# Redesigning a nanobody against a Selenomonas glutaredoxin domain

The target was a glutaredoxin domain-containing protein from Selenomonas: MKKLTMIVMQGCPYCAAAKRAVKELKAEQAVYAPLVVEELEDGSAAAQAYGKDYYYVPSIFIEGEKCFEAQPGQSDAVIKQAVARAFDRALRD

The starting nanobody, numbered sequentially like the target, was: QVQLVESGGGLVQAGGSLRLSCAASGFIFEFNNIYWYRQAPGKEREWVAAIFILLDYTEYADSVKGRFTISRDNAKNTVYLQMNSLKPEDTAVYYCYVRLRGAYWGQGTQVTVSA

All structures and binding outcomes here are computed predictions, with no experimental measurement behind them.

## Mutant 1

Changing the binder's tyrosine 35 to phenylalanine and arginine 99 to tyrosine brought a large loss of predicted binding. In the parent sequence, Tyr35 in CDR1 packed on the target's Met9 and Gln10 and hydrogen-bonded to the Gln10 backbone. Arg99 in CDR3 formed a salt bridge with the target's Asp42, hydrogen-bonded to the Gly51 backbone, and both packed on and hydrogen-bonded to Tyr54. The mutant, lacking the hydroxyl at 35 and the charge at 99, could not be placed reliably on the target. Either substitution may have been responsible.

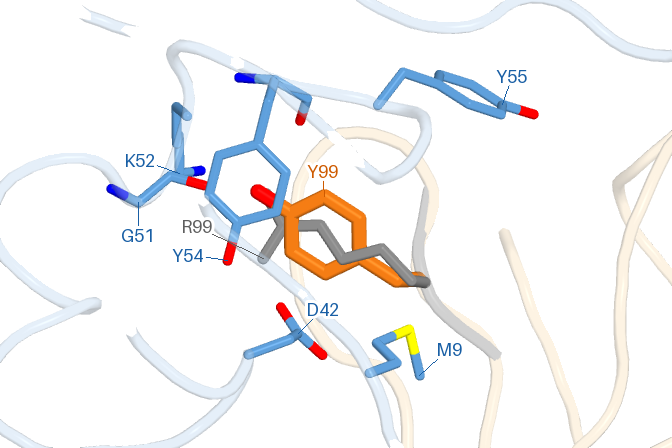
Arginine 99 to tyrosine, overlaid on the parent's pose near the target's Asp42, Gly51 and Tyr54, with the old side chain gray, the new one orange and target residues blue. These views use one predicted model apiece and draw its polar contacts as dashes; some don't hold up in repeat predictions, and the text doesn't count them.

## Mutant 2

The mutant with phenylalanine 31 to leucine and arginine 99 to lysine was predicted to bind far more weakly than the parent sequence. Phe31 in CDR1 had only grazed the target's Tyr56 and Pro72. Lysine kept the charge at 99, yet no convincing complex emerged. Its single amino group may not reproduce arginine's spread of hydrogen bonds, although the two substitutions were not separated here.

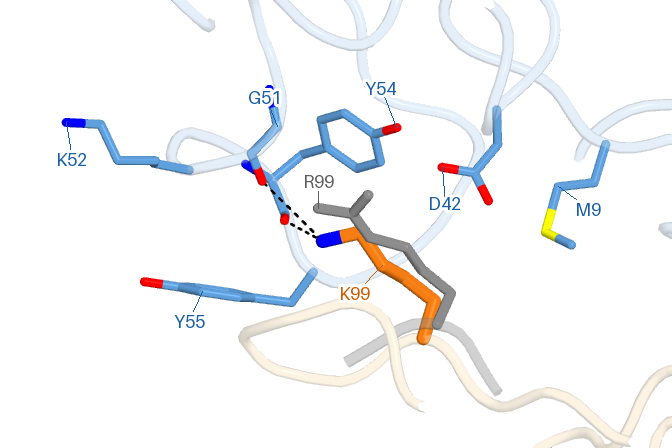
Arginine 99 to lysine, with the target's Asp42, Gly51 and Tyr54.

## Mutant 3

Prediction placed asparagine 32 to methionine with tyrosine 35 to isoleucine far below the parent sequence. The binder's Asn32, in CDR1, had packed on the target's Tyr55 and hydrogen-bonded to it. Both new side chains were nonpolar, poorly suited to replacing the hydrogen bonds to Tyr55 and Gln10, and the mutant's position on the target was uncertain.

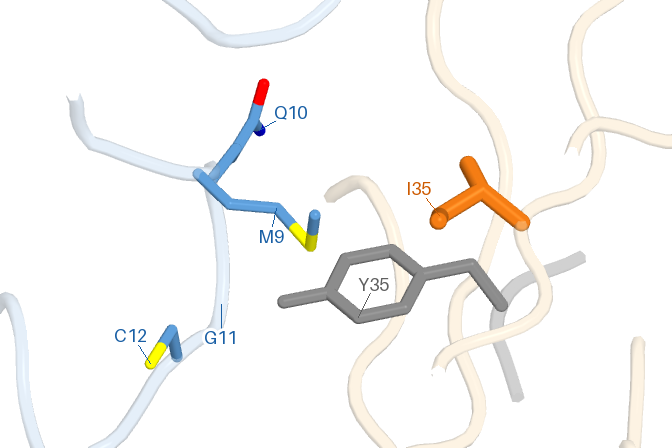
Tyrosine 35 to isoleucine, with the target's Met9, Gln10 and Gly11.

## Mutant 4

When the binder took on tyrosine 35 to leucine and leucine 100 to tryptophan, predicted binding fell sharply. Leu100 in CDR3 had rested against the target's Tyr55. Tryptophan may have been too bulky there, while leucine at 35 offered neither a ring nor a hydroxyl. With no dependable model of the complex, both explanations remained guesses.

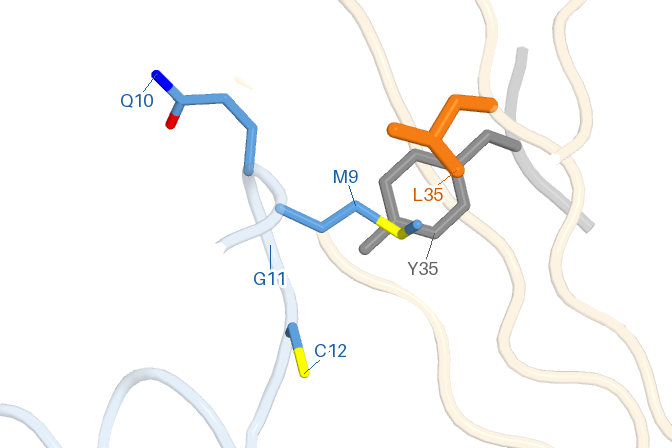
Tyrosine 35 to leucine, with the target's Met9, Gln10 and Gly11.

## Mutant 5

Set against the parent sequence, asparagine 32 to glycine with tyrosine 57 to lysine made a much weaker predicted binder. The binder's Tyr57, in CDR2, had packed on the target's Pro13, and aromatic rings generally suit proline better than a flexible, charged chain does. Glycine also removed the side chain that met the target's Tyr55. Either loss could explain why no clear binding mode appeared.

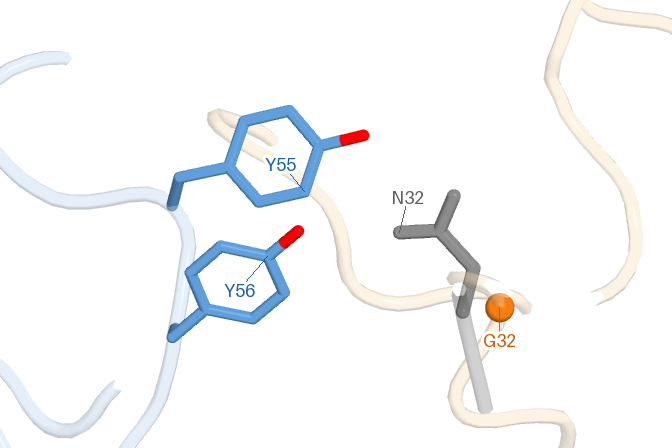
Asparagine 32 to glycine, overlaid on the parent's pose beside the target's Tyr55 and Tyr56.

## Mutant 6

Tyrosine 57 to phenylalanine with leucine 100 to methionine ranked below the parent sequence in predicted binding. The binder's Phe57 still packed on the target's Pro13, but Met100 only brushed the target's Tyr54 and Tyr55, and Asn32 lost its hydrogen bond and packing with Tyr55. Meanwhile, the binder's Arg101 gained a hydrogen bond to the target's Lys52 backbone and no longer sat near Lys66. The looser hold on Tyr55 plausibly outweighed those gains.

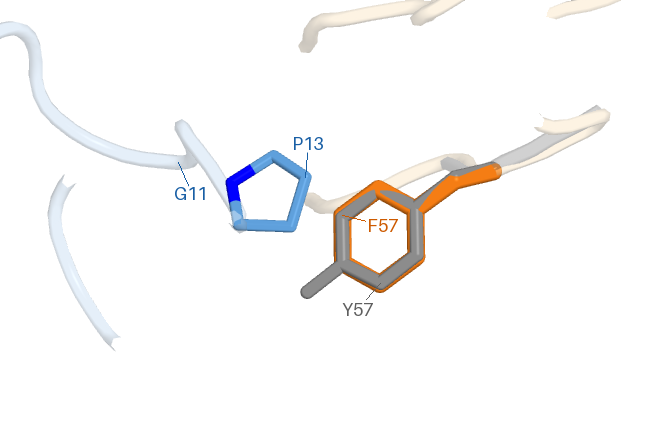
Tyrosine 57 to phenylalanine, with the target's Gly11 and Pro13.

## Mutant 7

Substituting tyrosine 97 to asparagine and leucine 100 to valine caused a large drop in predicted binding. The binder's Tyr97, in CDR3, had packed on the target's Met9 and hydrogen-bonded to Asp42. Asparagine was probably too short to do both jobs, and valine had less reach toward the target's Tyr55. The complex could not be modelled with confidence, and neither substitution could be singled out.

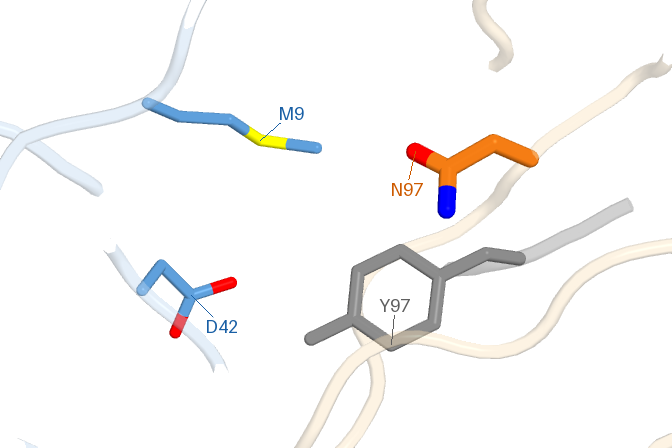
Tyrosine 97 to asparagine, with the target's Met9 and Asp42.

## Mutant 8

The tyrosine 35 to asparagine mutant was predicted to be a far weaker binder than the parent sequence. This substitution alone left the nanobody without a reliable placement. Asparagine can form hydrogen bonds, so polarity was evidently not enough. The position seemed to need tyrosine's length and ring to cover the target's Met9 and reach the Gln10 backbone.

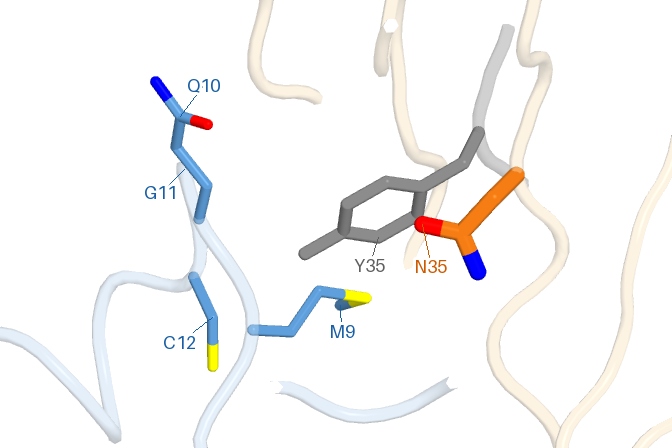
Tyrosine 35 to asparagine, with the target's Met9, Gln10 and Gly11.

## Mutant 9

Prediction put arginine 101 to tyrosine far above the parent sequence. In CDR3, Arg101 had packed on the target's Lys52, Tyr54 and Tyr55, but its positive charge lay close to that of Lys66. Tyr101 gave up the Lys52 contact and kept the packing on both tyrosines. The gain likely came from removing the repulsion while offering an aromatic ring to an aromatic patch. This mutant became the parent sequence.

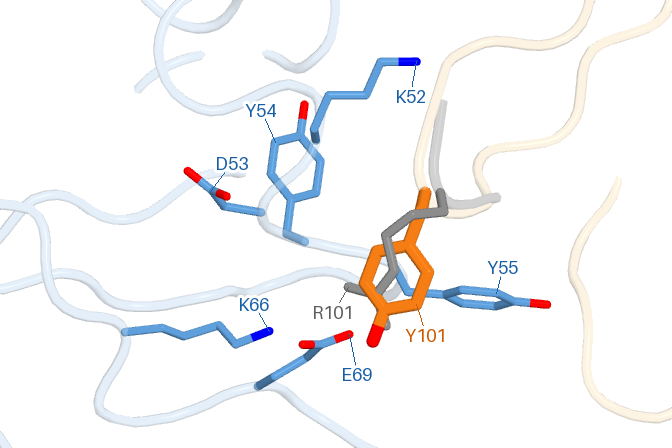
Arginine 101 to tyrosine, with the target's Lys52, Tyr54, Tyr55 and Lys66.

## Mutant 10

Changing only tyrosine 35 to phenylalanine lowered predicted binding relative to the new parent sequence. The binder's Phe35 still packed on the target's Met9 but lost both the packing and the backbone hydrogen bond with Gln10. A new contact between the binder's Phe52 and the target's Gly11 did not compensate. The ring appeared to do part of the job at 35, with the hydroxyl needed to complete it.

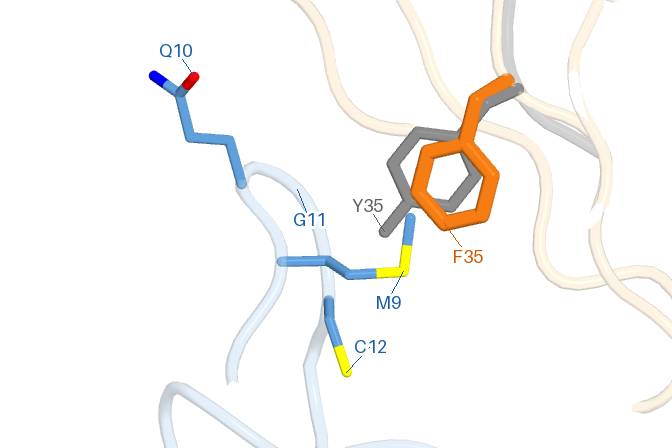
Tyrosine 35 to phenylalanine, with the target's Met9, Gln10 and Gly11.

## Mutant 11

The mutant with isoleucine 28 to proline and phenylalanine 31 to leucine was a stronger predicted binder than the parent sequence, and replaced it. The binder's Ile28 had made no lasting target contact, and Pro28 only skimmed Tyr55. Position 31 hydrogen-bonded through its backbone to the target's Tyr56 both before and after. These contacts hardly explained the gain, though proline may have stiffened CDR1. Leucine's acceptability here also pointed to Lys99 as the likelier problem in mutant 2.

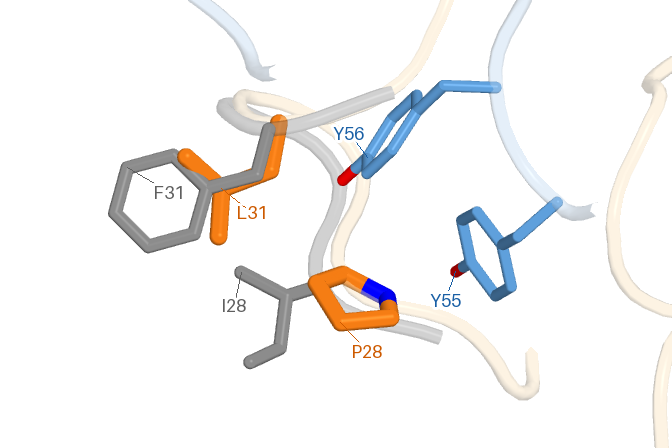
Isoleucine 28 to proline and phenylalanine 31 to leucine, with the target's Tyr55 and Tyr56.

## Mutant 12

Arginine 99 to phenylalanine fell far below the parent sequence in predicted binding. Phenylalanine could supply neither the salt bridge to the target's Asp42 nor the side-chain hydrogen bonds around Gly51 and Tyr54, and no trustworthy complex was found. Together with the tyrosine and lysine mutants, this single substitution suggested that the site needed arginine's charge and hydrogen-bonding geometry together.

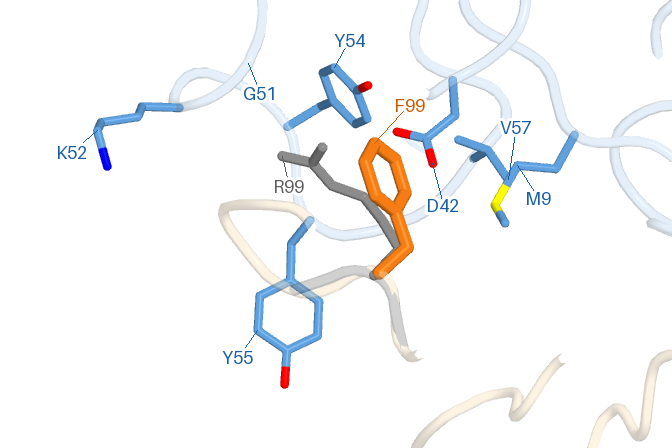
Arginine 99 to phenylalanine, overlaid on the parent's pose near the target's Asp42, Gly51 and Tyr54.

## Mutant 13

Giving the binder asparagine 33 to alanine and leucine 55 to isoleucine improved predicted binding. Position 33 in CDR1 made no persistent target contact in either form, and Ile55 in CDR2 packed on the target's Tyr14 as Leu55 had. The contacts therefore left the gain unexplained, and it could have come from either substitution. Both were carried into the parent sequence.

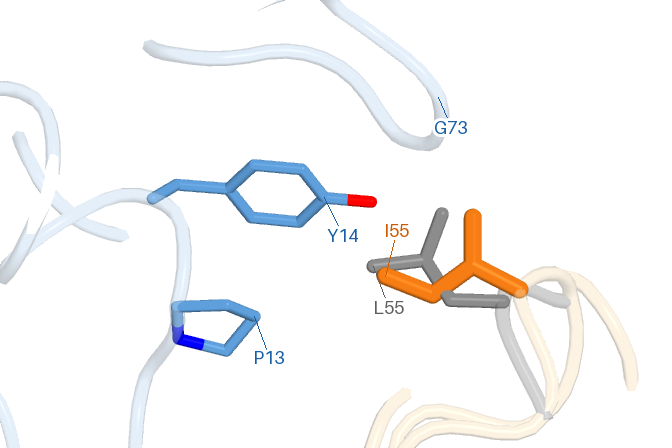
Leucine 55 to isoleucine, with the target's Pro13, Tyr14 and Gly73.

## Mutant 14

The tyrosine 101 to phenylalanine mutant was predicted to bind about as well as the parent sequence. The binder's Phe101 packed on the target's Tyr54 and Tyr55 just as tyrosine had. Unlike at position 35, the hydroxyl seemed dispensable, and an uncharged ring was enough. The parent sequence kept Tyr101.

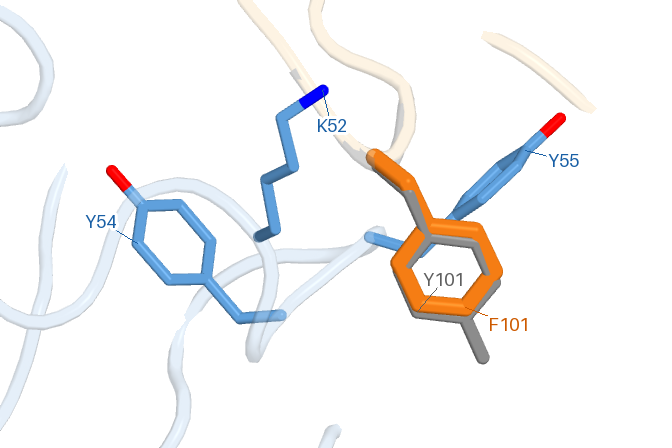
Tyrosine 101 to phenylalanine, with the target's Lys52, Tyr54 and Tyr55.

## Mutant 15

Prediction ranked phenylalanine 52 to leucine with tyrosine 97 to aspartate far below the parent sequence. The binder's Phe52, in CDR2, had covered the target's Cys12, Pro13 and Tyr14, and leucine offered a smaller surface. Aspartate at 97 removed the ring that met the target's Met9 and may have repelled Asp42. The mutant had no well-defined placement, so these possibilities could not be told apart.

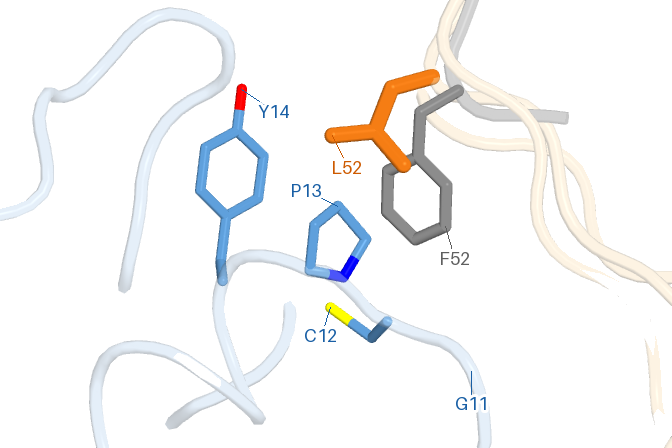
Phenylalanine 52 to leucine, with the target's Cys12, Pro13 and Tyr14.

## Mutant 16

With isoleucine 55 to valine and leucine 100 to serine, the binder lost predicted binding. Where Ile55 had packed on the target's Tyr14, the shorter Val55 made only glancing contact with Tyr14 and Gly73. Ser100 still packed on the target's Tyr55. The binder's Arg99 gained packing on Tyr55 but lost its hydrogen bond to the Tyr54 backbone, and the binder's Gly102 formed a backbone hydrogen bond with the target's Gly51. Thinner packing on Tyr14, the CDR3 rearrangement, or both may have caused the decline.

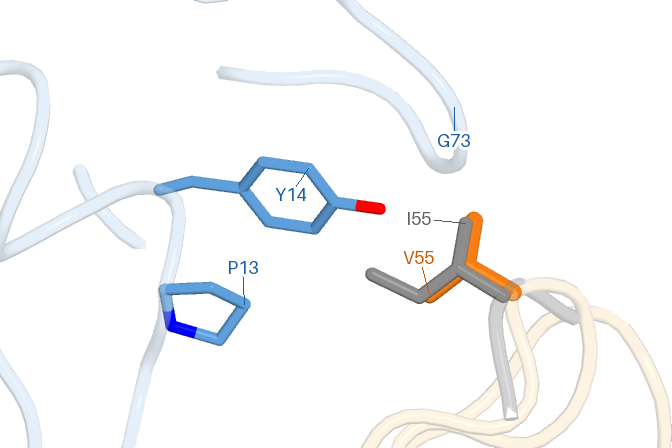
Isoleucine 55 to valine, with the target's Pro13, Tyr14 and Gly73.

## The best design and what the target wants

Mutant 13 was the best design, with a confidently modelled interface and far better predicted binding than the start. It carried isoleucine 28 to proline, phenylalanine 31 to leucine, asparagine 33 to alanine, leucine 55 to isoleucine and arginine 101 to tyrosine.

Its sequence was: QVQLVESGGGLVQAGGSLRLSCAASGFPFELNAIYWYRQAPGKEREWVAAIFILIDYTEYADSVKGRFTISRDNAKNTVYLQMNSLKPEDTAVYYCYVRLYGAYWGQGTQVTVSA

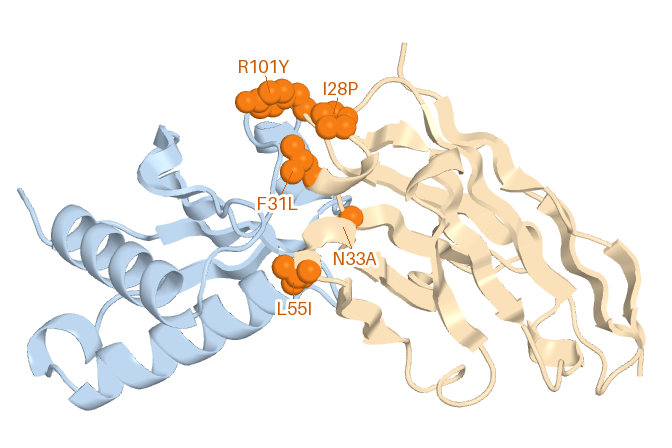
The final complex, with the target pale blue, the binder pale orange and the side chains that differ from the start as orange spheres.

The predictions favored two anchors on the binder. One was arginine at 99, bridging to the target's Asp42 and hydrogen-bonding to Gly51 and Tyr54. The other was tyrosine at 35, with its ring on the target's Met9 and its hydroxyl available to the Gln10 backbone. At 101 they favored an uncharged aromatic ring, tyrosine or phenylalanine, against the target's Tyr54 and Tyr55.

They also favored keeping the binder's Tyr97 against the target's Met9 and Asp42, Asn32 and Leu100 against Tyr55, and the rings of Phe52 and Tyr57 against Pro13, with an isoleucine-sized side chain at 55 against Tyr14. That evidence was less direct, because these positions changed only in pairs, as did the retained Pro28, Leu31 and Ala33. The binder's Trp47, Leu54 and Glu59 also contacted the target but were never varied.

The predictions argued against replacing either anchor, even with a close relative, against trimming the side chains that pack on the target, and against a positive charge at binder position 101, near the target's Lys66.